# Refining a minibinder against a Companilactobacillus transcriptional regulator

The target is a transcriptional regulator from Companilactobacillus sp., possibly just one domain of it. Its site is largely helical, with hydrophobic residues lying among acidic and amide side chains. All structures and outcomes here are model predictions, and experiments might show something different.

Target sequence: MIELSKRKLAYLEELYSDYTNINNLIATRVLELDHPWKQTDENIGGGRSSHISRPQEEIVIKRENDIRLQWLLKLQVAGDKAVEQFTDEQQRMYELKYLSNDYYDWEIVGDIMGCSHTSIYRKRYKFLELLGKQIGYC

Starting binder sequence: NPSLLARLLRSRIEFLLQLAQEILHKLEKKVEDDDDDDDNNEKRKKAIKALRELIEFIKSGGVSDNPEELQKIYKLFIKVISIVISN

Folding the sequences together gives this model.
Amino acid sequence: MIELSKRKLAYLEELYSDYTNINNLIATRVLELDHPWKQTDENIGGGRSSHISRPQEEIVIKRENDIRLQWLLKLQVAGDKAVEQFTDEQQRMYELKYLSNDYYDWEIVGDIMGCSHTSIYRKRYKFLELLGKQIGYC
Amino acid sequence: NPSLLARLLRSRIEFLLQLAQEILHKLEKKVEDDDDDDDNNEKRKKAIKALRELIEFIKSGGVSDNPEELQKIYKLFIKVISIVISN
């Protein structure tokens, strides 16, 4: 049995946040790959060291198997599988914490749901564990 | 919870359609504006055809609420983008 460390729990909260914003994250990365980089050659300097007034502005074209984009796609699948497994209670936690735009901390989510603060943190662990299982943390 | 997942998937399909249409318009503009580069325009026209087929597939309801099918569509979309970038 693998228990989640405090650091992994905090990261899983960030991953749920990224998953909630996944459309924008994917679109941003796709657009970065779509633009030949950089007509903005002022601060580049390729290796940053080669900016001696030659304009060698070289457009860096990323390859089709971009690591960041591949991770975002994997996170999307993992989040979908976690969401599919939510109980009604976990769906409510997700809606309050991530979809409401109110930026509630977990204690406020617990107050709204009628849970003690101790109880909501135990439920938080189980909620984060669902995503952790999909990405191999536990 | 399948109901929540379905709402998220529908939102993603709509977002993907909008993004594909924006990229299609950019490609079509490049083909019109860059009449001196036949080799790049052949690649762009190939990407345009692929992107139009993707858009028609989405609009015809071919993409369901199935997450695996949606991921395949994103991967195809990325391949099309890679062709554009290489030009």
């Amino acid at each position: 049995m693998i228990e989640l460390s405090k650091r992994k729990l905090a990261y899983l909260e960030e991953l749920y946040s990224d998953y909630t914003n996944i459309n924008n994250l994917i679109a941003t990365r796709v657009l970065e790959l779509d633009h030949p980089w950089k007509q903005t050659d002022e601060n580049i300097g390729g290796g940053r060291s080669s900016h001696i007034s030659r304009p060698q502005e070289e457009i860096v074209i990323k390859r089709e198997n971009d690591i960041r984009l591949q991770w975002l796609l994997k996170l999307q699948v993992a989040g979908d599988k976690a969401v599919e497994q939510f109980t009604d209670e976990q769906q409510r936690m997700y809606e309050l914490k991530y979809l409401s735009n109110d930026y509630y901390d977990w204690e406020i989510v617990g107050d709204i749901m009628g849970c003690s603060h101790t109880s909501i943190y135990r439920k938080r662990y189980k909620f984060l564990e669902l995503l952790g299982k999909q990405i191999g943390y536990c | 919870n399948p109901s929540l997942l379905a709402r998220l998937l529908r939102s993603r399909i709509e977002f993907l359609l909008q993004l594909a249409q924006e990229i299609l318009h950019k490609l079509e503009k490049k083909v019109e504006d860059d009449d001196d580069d036949d080799d790049n325009n052949e690649k762009r026209k190939k990407a345009i055809k692929a992107l139009r087929e993707l858009i028609e597939f989405i609009k015809s309801g071919g993409v369901s609420d199935n997450p695996e099918e949606l991921q395949k569509i994103y991967k195809l979309f990325i391949k099309v983008i890679s062709i554009v970038i290489s030009n």

The 87-residue minibinder meets the site with its N-terminus and its first and third helices. Each variant is made from, and compared with, the best design so far, called the current lead. Edits always refer to the binder.

## The third helix and its tail

With p.Lys30Arg and p.Ser82Ile in place, the binder is predicted to bind the target better. Position 30, in the first helix, has no steady contact before or after. In the third helix, Ile82 packs on the target's Arg63, which serine did not engage, and binder Ser86 gains the target's Val60. The added hydrophobic surface may help, though the edits are not separated. Both are carried forward.

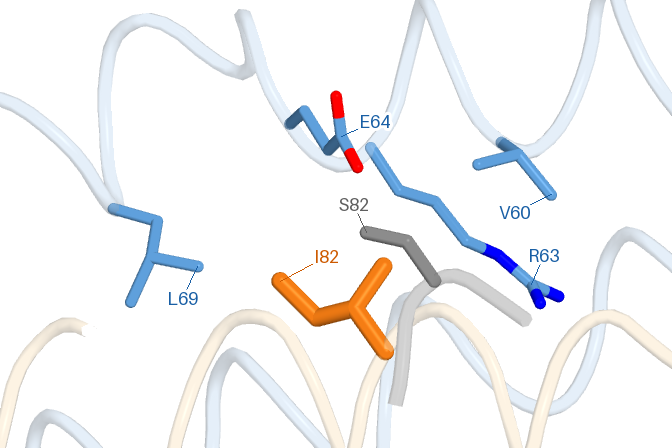
The p.Ser82Ile edit near target Arg63 and Leu69, with the old binder laid onto the new pose, the old side chain gray, the new one orange and target residues blue. Only one of the repeated predictions is pictured each time, with dashes for its possible hydrogen bonds; the description keeps to bonds found in a majority of the models.

As a variant of the current lead, the design with p.Asn40Gln, p.Gln71Ala and p.Asn87Gln is a stronger predicted binder. Gln40, in the second helix, only grazes the target's Gln56, and the terminal Gln87 gives up hydrogen bonds to that residue. Ala71 loses the target's Val77, while binder Phe15 gains the target's Asn24. These contacts do not explain the improvement. All three edits are kept.

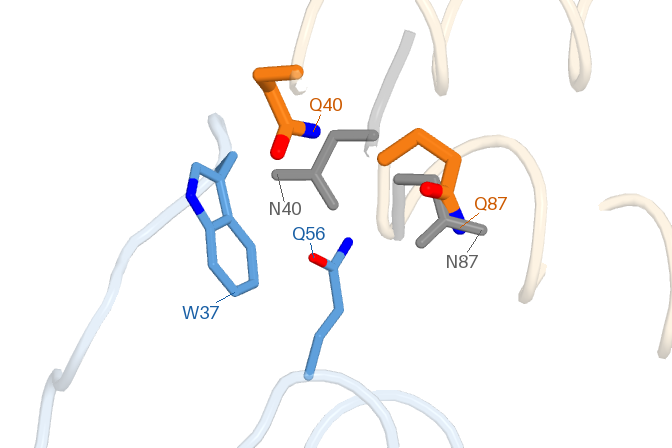
The p.Asn87Gln and p.Asn40Gln edits near target Trp37 and Gln56.

Predicted binding under p.Leu16Gly and p.Ser86Thr is impaired. Thr86 trades a hydrogen bond to the target's Arg63 for packing on it and Val60, and binder Tyr74 loses the target's Ile26. Position 16 has no steady contact either way, but flexible glycine may loosen the first helix. The current lead stands.

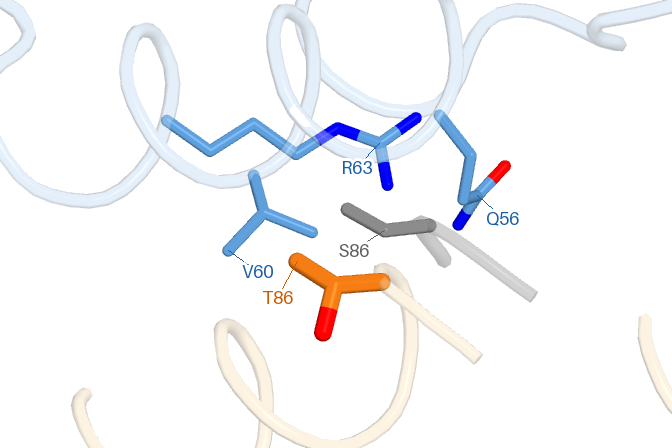
The p.Ser86Thr edit beside target Gln56, Val60 and Arg63.

## The N-terminal end

The affinity of the variant with p.Leu4Asn, p.Leu5Lys, p.Phe15Ser and p.Gln40Met is estimated to be far below the current lead's. No reliable bound arrangement emerges. Previously, Leu4 lay against the target's Val83, Phe86 and Gln91, Leu5 against its Asp80 and Glu84, and Phe15 against its Asn23, Asn24 and Ala27, while Gln40 hardly made contact. Making so much of the first helix's binding face polar probably costs too much packing. The edits are dropped.

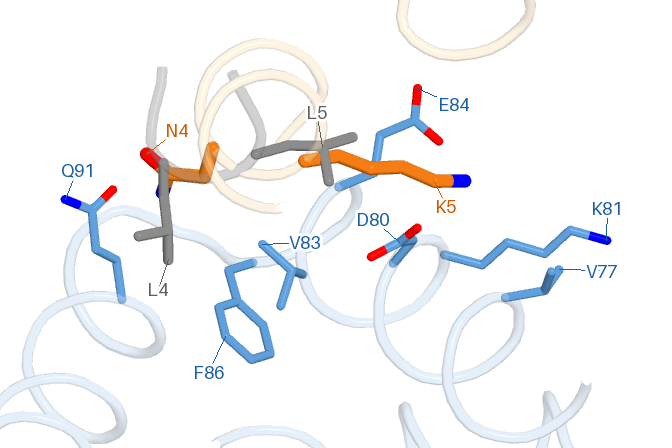
The p.Leu4Asn and p.Leu5Lys edits near target Asp80, Val83, Glu84 and Phe86, laid onto the earlier pose.

With p.Asn1Ser, p.Lys75Met, p.Ile85Val and p.Ser86Thr, the binder is expected to bind better. Ser1 makes fewer side-chain contacts than asparagine but keeps the backbone hydrogen bonds to the target's Val83, Glu84 and Phe86. Met75 loses a faint contact with the target's Val77. Val85 packs on the target's Val30 and Asp34 instead of Leu33 and Asp34, and Thr86 rests on its Arg63. No single edit can take the credit, but threonine's presence here points to Gly16 as the earlier liability. This variant becomes the current lead.

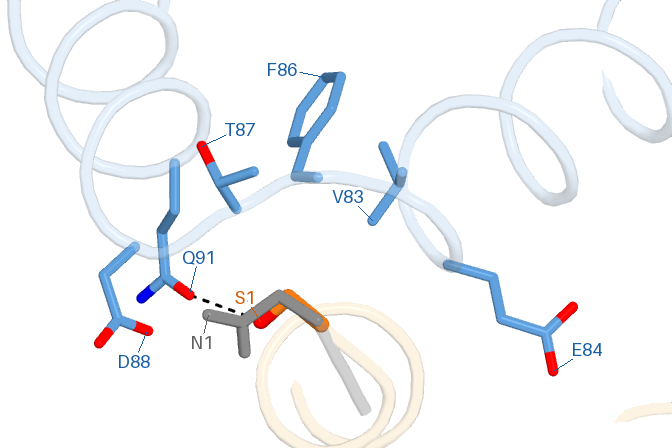
The p.Asn1Ser edit beside target Val83, Glu84, Phe86 and Gln91.

## The middle of the interface

The design with p.Arg7Asp, p.Leu19Ala, p.Arg30Met and p.Tyr74His is a much weaker predicted binder than the current lead. Asp7 loses a salt bridge to the target's Glu95, and Ala19 no longer reaches its Ala27 and Leu31. Met30 forfeits the salt bridge that arginine now makes with the target's Asp34. His74 still packs on the target's Gln76, but without tyrosine's hydrogen bond. These losses probably add up, and none of the edits is kept.

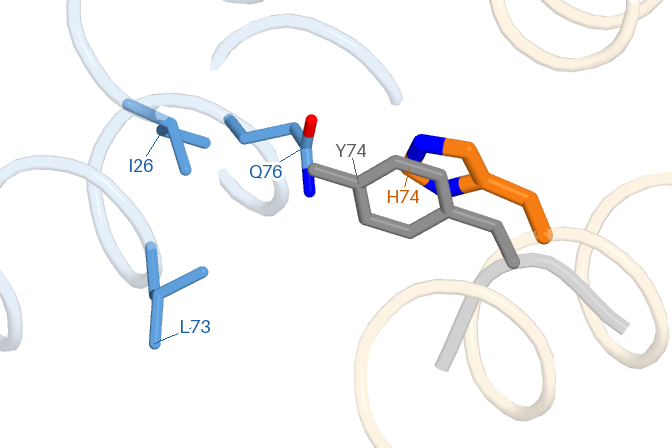
The p.Tyr74His edit near target Ile26, Leu73 and Gln76.

Modelled binding under p.Phe15Gln and p.Ile81Glu is severely impaired, with no dependable placement on the target. Phe15 had covered the target's Asn23 and Ala27, and Ile81 had brushed its Val30. Glutamate may be poorly suited to that hydrophobic spot, with the target's acidic Asp34 nearby. Both edits are discarded.

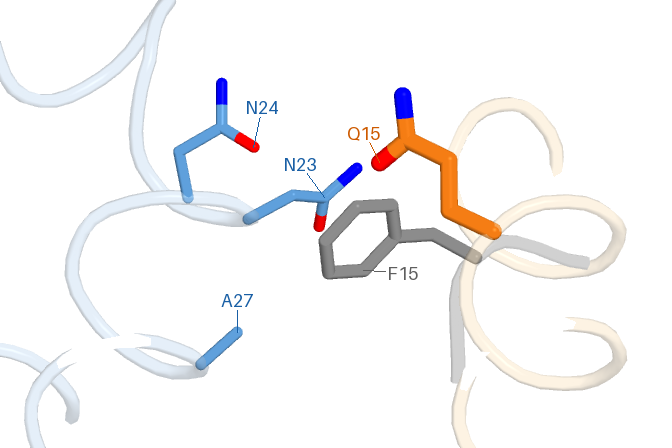
The p.Phe15Gln edit near target Asn23, Asn24 and Ala27, laid onto the earlier pose.

For p.Arg12Phe with p.Arg30Met, estimated affinity is far lower than the current lead's, and the bound arrangement is uncertain. Arg12 had hydrogen-bonded to the target's Gln76 and paired with its Asp80, neither of which phenylalanine's ring can do. Methionine likewise cannot replace Arg30's salt bridge to the target's Asp34. Removing both charges may be too much for this acidic surface, and the current lead stays.

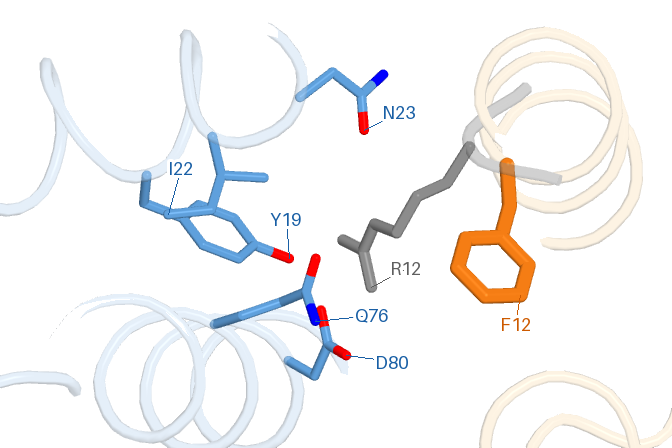
The p.Arg12Phe edit near target Tyr19, Gln76 and Asp80, laid onto the earlier pose.

With p.Arg7Phe and p.Phe15Gln in place, the binder is predicted to bind worse. Phe7 loses the salt bridge to the target's Glu95, while Gln15 replaces ring packing with a hydrogen bond to its Asn23. Since Gln15 can still sit at the interface, Glu81 may have driven the larger drop earlier. Neither edit is retained.

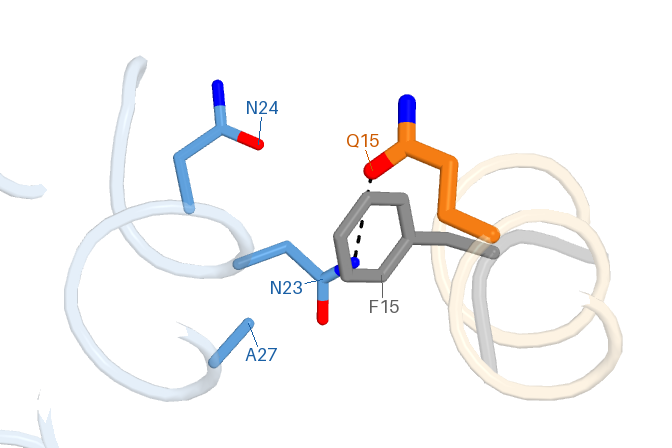
The p.Phe15Gln edit beside target Asn23, Asn24 and Ala27.

## The hydrophobic contacts at either end

As a variant of the current lead, p.Leu4Trp with p.Val85Trp is a far weaker binder in the model. Trp4 keeps the target's Val83 but loses its Phe86 and Gln91, and binder Ser1's backbone hydrogen bonds disappear. Trp85 adds packing on the target's Leu31 and a hydrogen bond to its Val30 backbone, evidently without compensating. The bulky rings may unseat the N-terminus. Both are set aside.

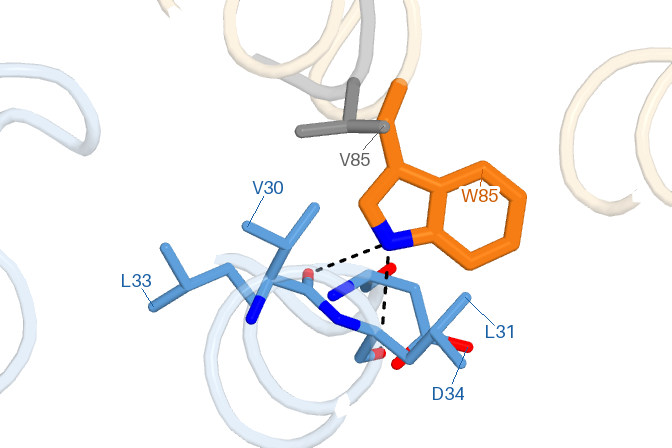
The p.Val85Trp edit near target Val30, Leu31 and Asp34.

Computed binding under p.Leu4Val, p.Leu8Pro, p.Ile82Val and p.Gln87Tyr is greatly impaired, and no convincing complex forms. Valine shortens the side chains that reached the target's Phe86 from position 4 and its Leu69 from position 82. Gln87 had offered a backbone hydrogen bond to the target's Arg63. Proline replaces a leucine resting on the target's Val83 and probably disrupts the first helix. The current lead is unchanged.

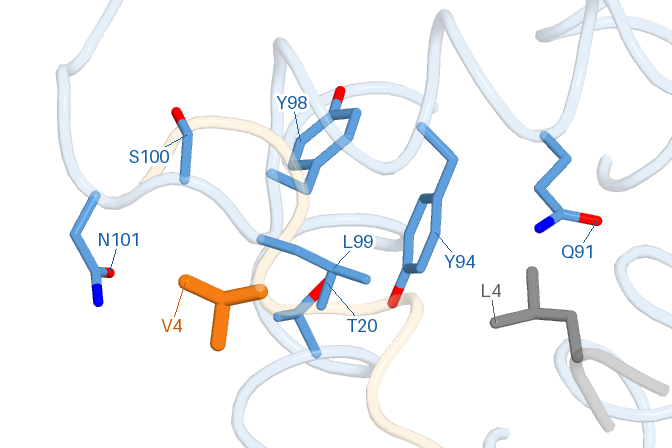
The p.Leu4Val edit with target Gln91, Tyr94 and Tyr98, laid onto the earlier pose.

## The face around target Gln76 and Asp80

The affinity of the p.Glu22Asp and p.Tyr74Met variant is estimated to be lower than the current lead's. Asp22 loses a marginal contact with the target's Leu31. Met74 only skims the target's Gln76, where tyrosine packed and hydrogen-bonded. Binder Ser1 also loses its backbone hydrogen bonds, suggesting a wider shift. The edits are not kept.

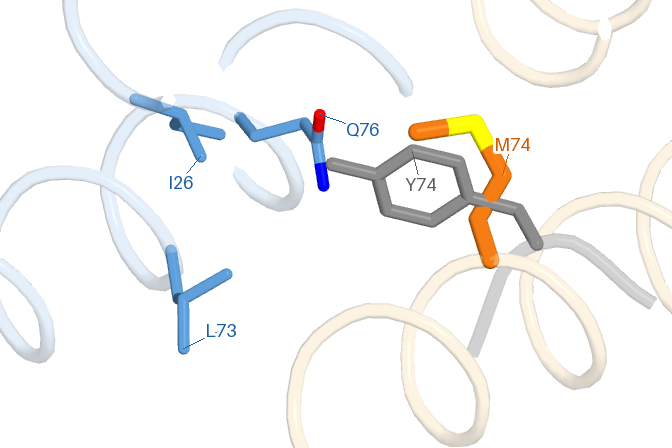
The p.Tyr74Met edit near target Ile26, Leu73 and Gln76.

With p.Leu8Tyr, p.Arg30Gln and p.Gln87Arg, the binder is expected to bind far worse, and its position is unresolved. Tyrosine may be too large where Leu8 met the target's Val83. Gln30 lacks the charge to pair with the target's Asp34, and Arg87 puts a positive charge where glutamine's backbone bonded to the target's Arg63. All three are dropped.

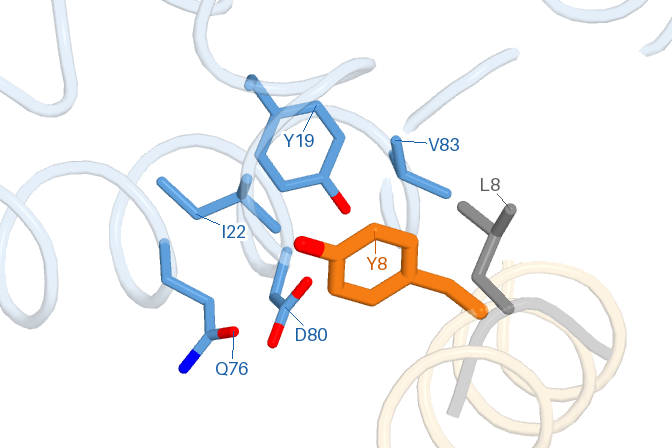
The p.Leu8Tyr edit near target Tyr19, Asp80 and Val83, laid onto the earlier pose.

The design with p.Phe15Ser, p.Arg30Asp and p.Tyr74Ser is predicted to be about as effective a binder as the current lead. Ser15 keeps the target's Asn23 but loses Ala27, and Ser74 lets go of its Gln76. Asp30 finds a new salt-bridge partner in the target's Lys38, while binder Leu5 and Leu19 gain the target's Val83 and Val30, respectively. These gains may offset the losses, so none of the three replaced residues appears indispensable. The current lead is retained.

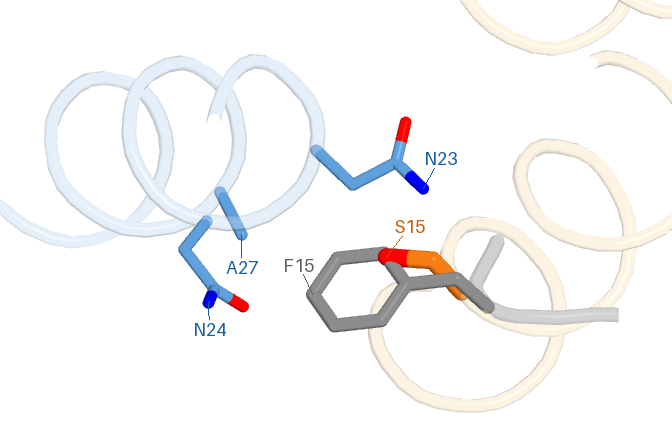
The p.Phe15Ser edit near target Asn23, Asn24 and Ala27.

Predicted binding under p.Ser1Gln, p.Leu5Ala, p.Arg12Lys and p.Tyr74Met is sharply impaired, leaving no trustworthy bound structure. Gln1 alters the terminus that bonded to the target's backbone, and Ala5 trims the side chain that covered its Asp80 and Glu84. Lys12 keeps the charge but lacks arginine's broad hydrogen-bonding group, while Met74 removes another partner of the target's Gln76. The blame cannot be apportioned, and the variant is discarded.

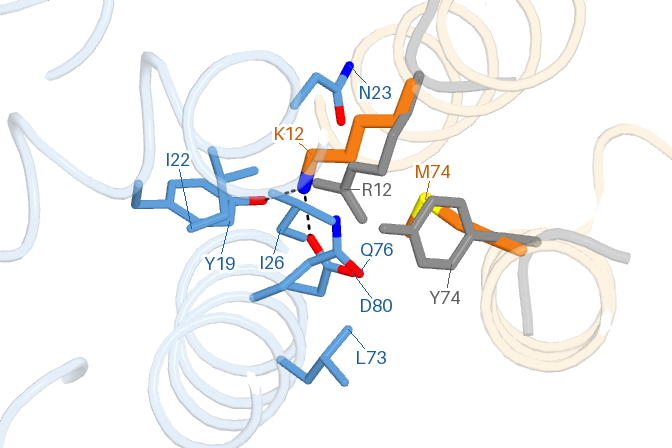
The p.Arg12Lys and p.Tyr74Met edits near target Ile26, Gln76 and Asp80.

## Packing along the two helices

For p.Leu5Arg, p.Tyr74Asp and p.Ile82Leu together, estimated affinity is far below the current lead's. Arg5 gains a salt bridge to the target's Glu84 but stops packing on its Asp80. Asp74 and Leu82 lose the target's Gln76 and Leu69, respectively, and binder Leu19 and Val85 also lose packing. The new charge pair apparently cannot make up for this, and the edits are dropped.

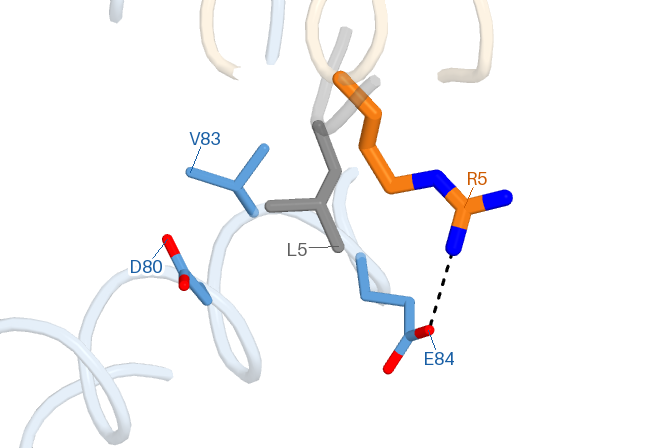
The p.Leu5Arg edit beside target Asp80, Val83 and Glu84.

With p.Leu19Ala and p.Val85Ile in place, the binder is predicted to bind much worse. Ala19 loses the target's Ala27 and Leu31, and binder Arg30 loses its salt bridge. Ile85 packs on the target's Val30 and Asp34 just as valine did, and it was present in earlier leads, so the shortened side chain at position 19 is the likelier cause. Neither edit is kept.

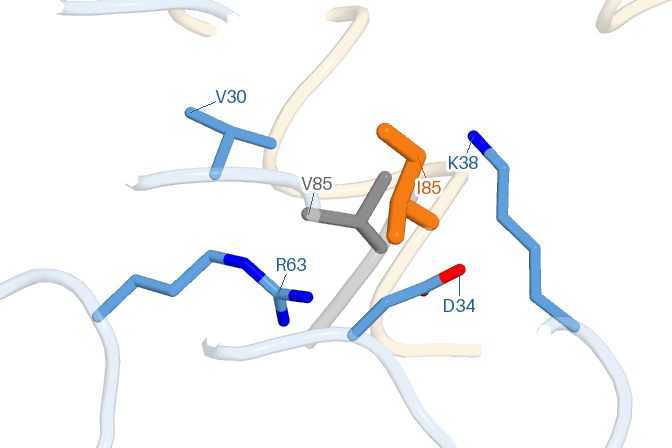
The p.Val85Ile edit near target Val30 and Asp34.

## The complete interface

The best design combines p.Asn1Ser, p.Lys30Arg, p.Asn40Gln, p.Gln71Ala, p.Lys75Met, p.Ser82Ile, p.Ile85Val, p.Ser86Thr and p.Asn87Gln. It is predicted to bind far better than the starting design, with a confidently modelled interface.

Final binder sequence: SPSLLARLLRSRIEFLLQLAQEILHKLEKRVEDDDDDDDQNEKRKKAIKALRELIEFIKSGGVSDNPEELAKIYMLFIKVIIIVVTQ

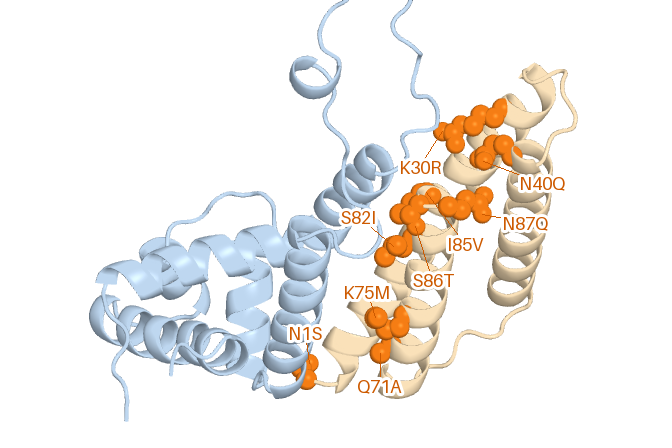
The final complex, with the target pale blue, the binder pale orange and side chains that differ from the start as orange spheres.

Because every variant combines edits, preferences at single positions are inferences. The predictions favor a binder whose N-terminal backbone bonds to the target's Val83, Glu84 and Phe86, followed by leucines at positions 4, 5 and 8 packing on that region. They also favor Leu19 against the target's Ala27 and Leu31, and arginines at 7 and 12 facing its Glu95 and Asp80. On the third helix, Ile82, Val85 and Thr86 suit the target's Leu69, Val30 and Arg63, respectively.

Phe15, Arg30 and Tyr74 make useful-looking contacts but can be replaced together with little predicted change. The predictions argue against glycine or proline within the first helix, bulky aromatics at positions 4 and 8, an acid at 81, and shrinking the leucines that carry the interface.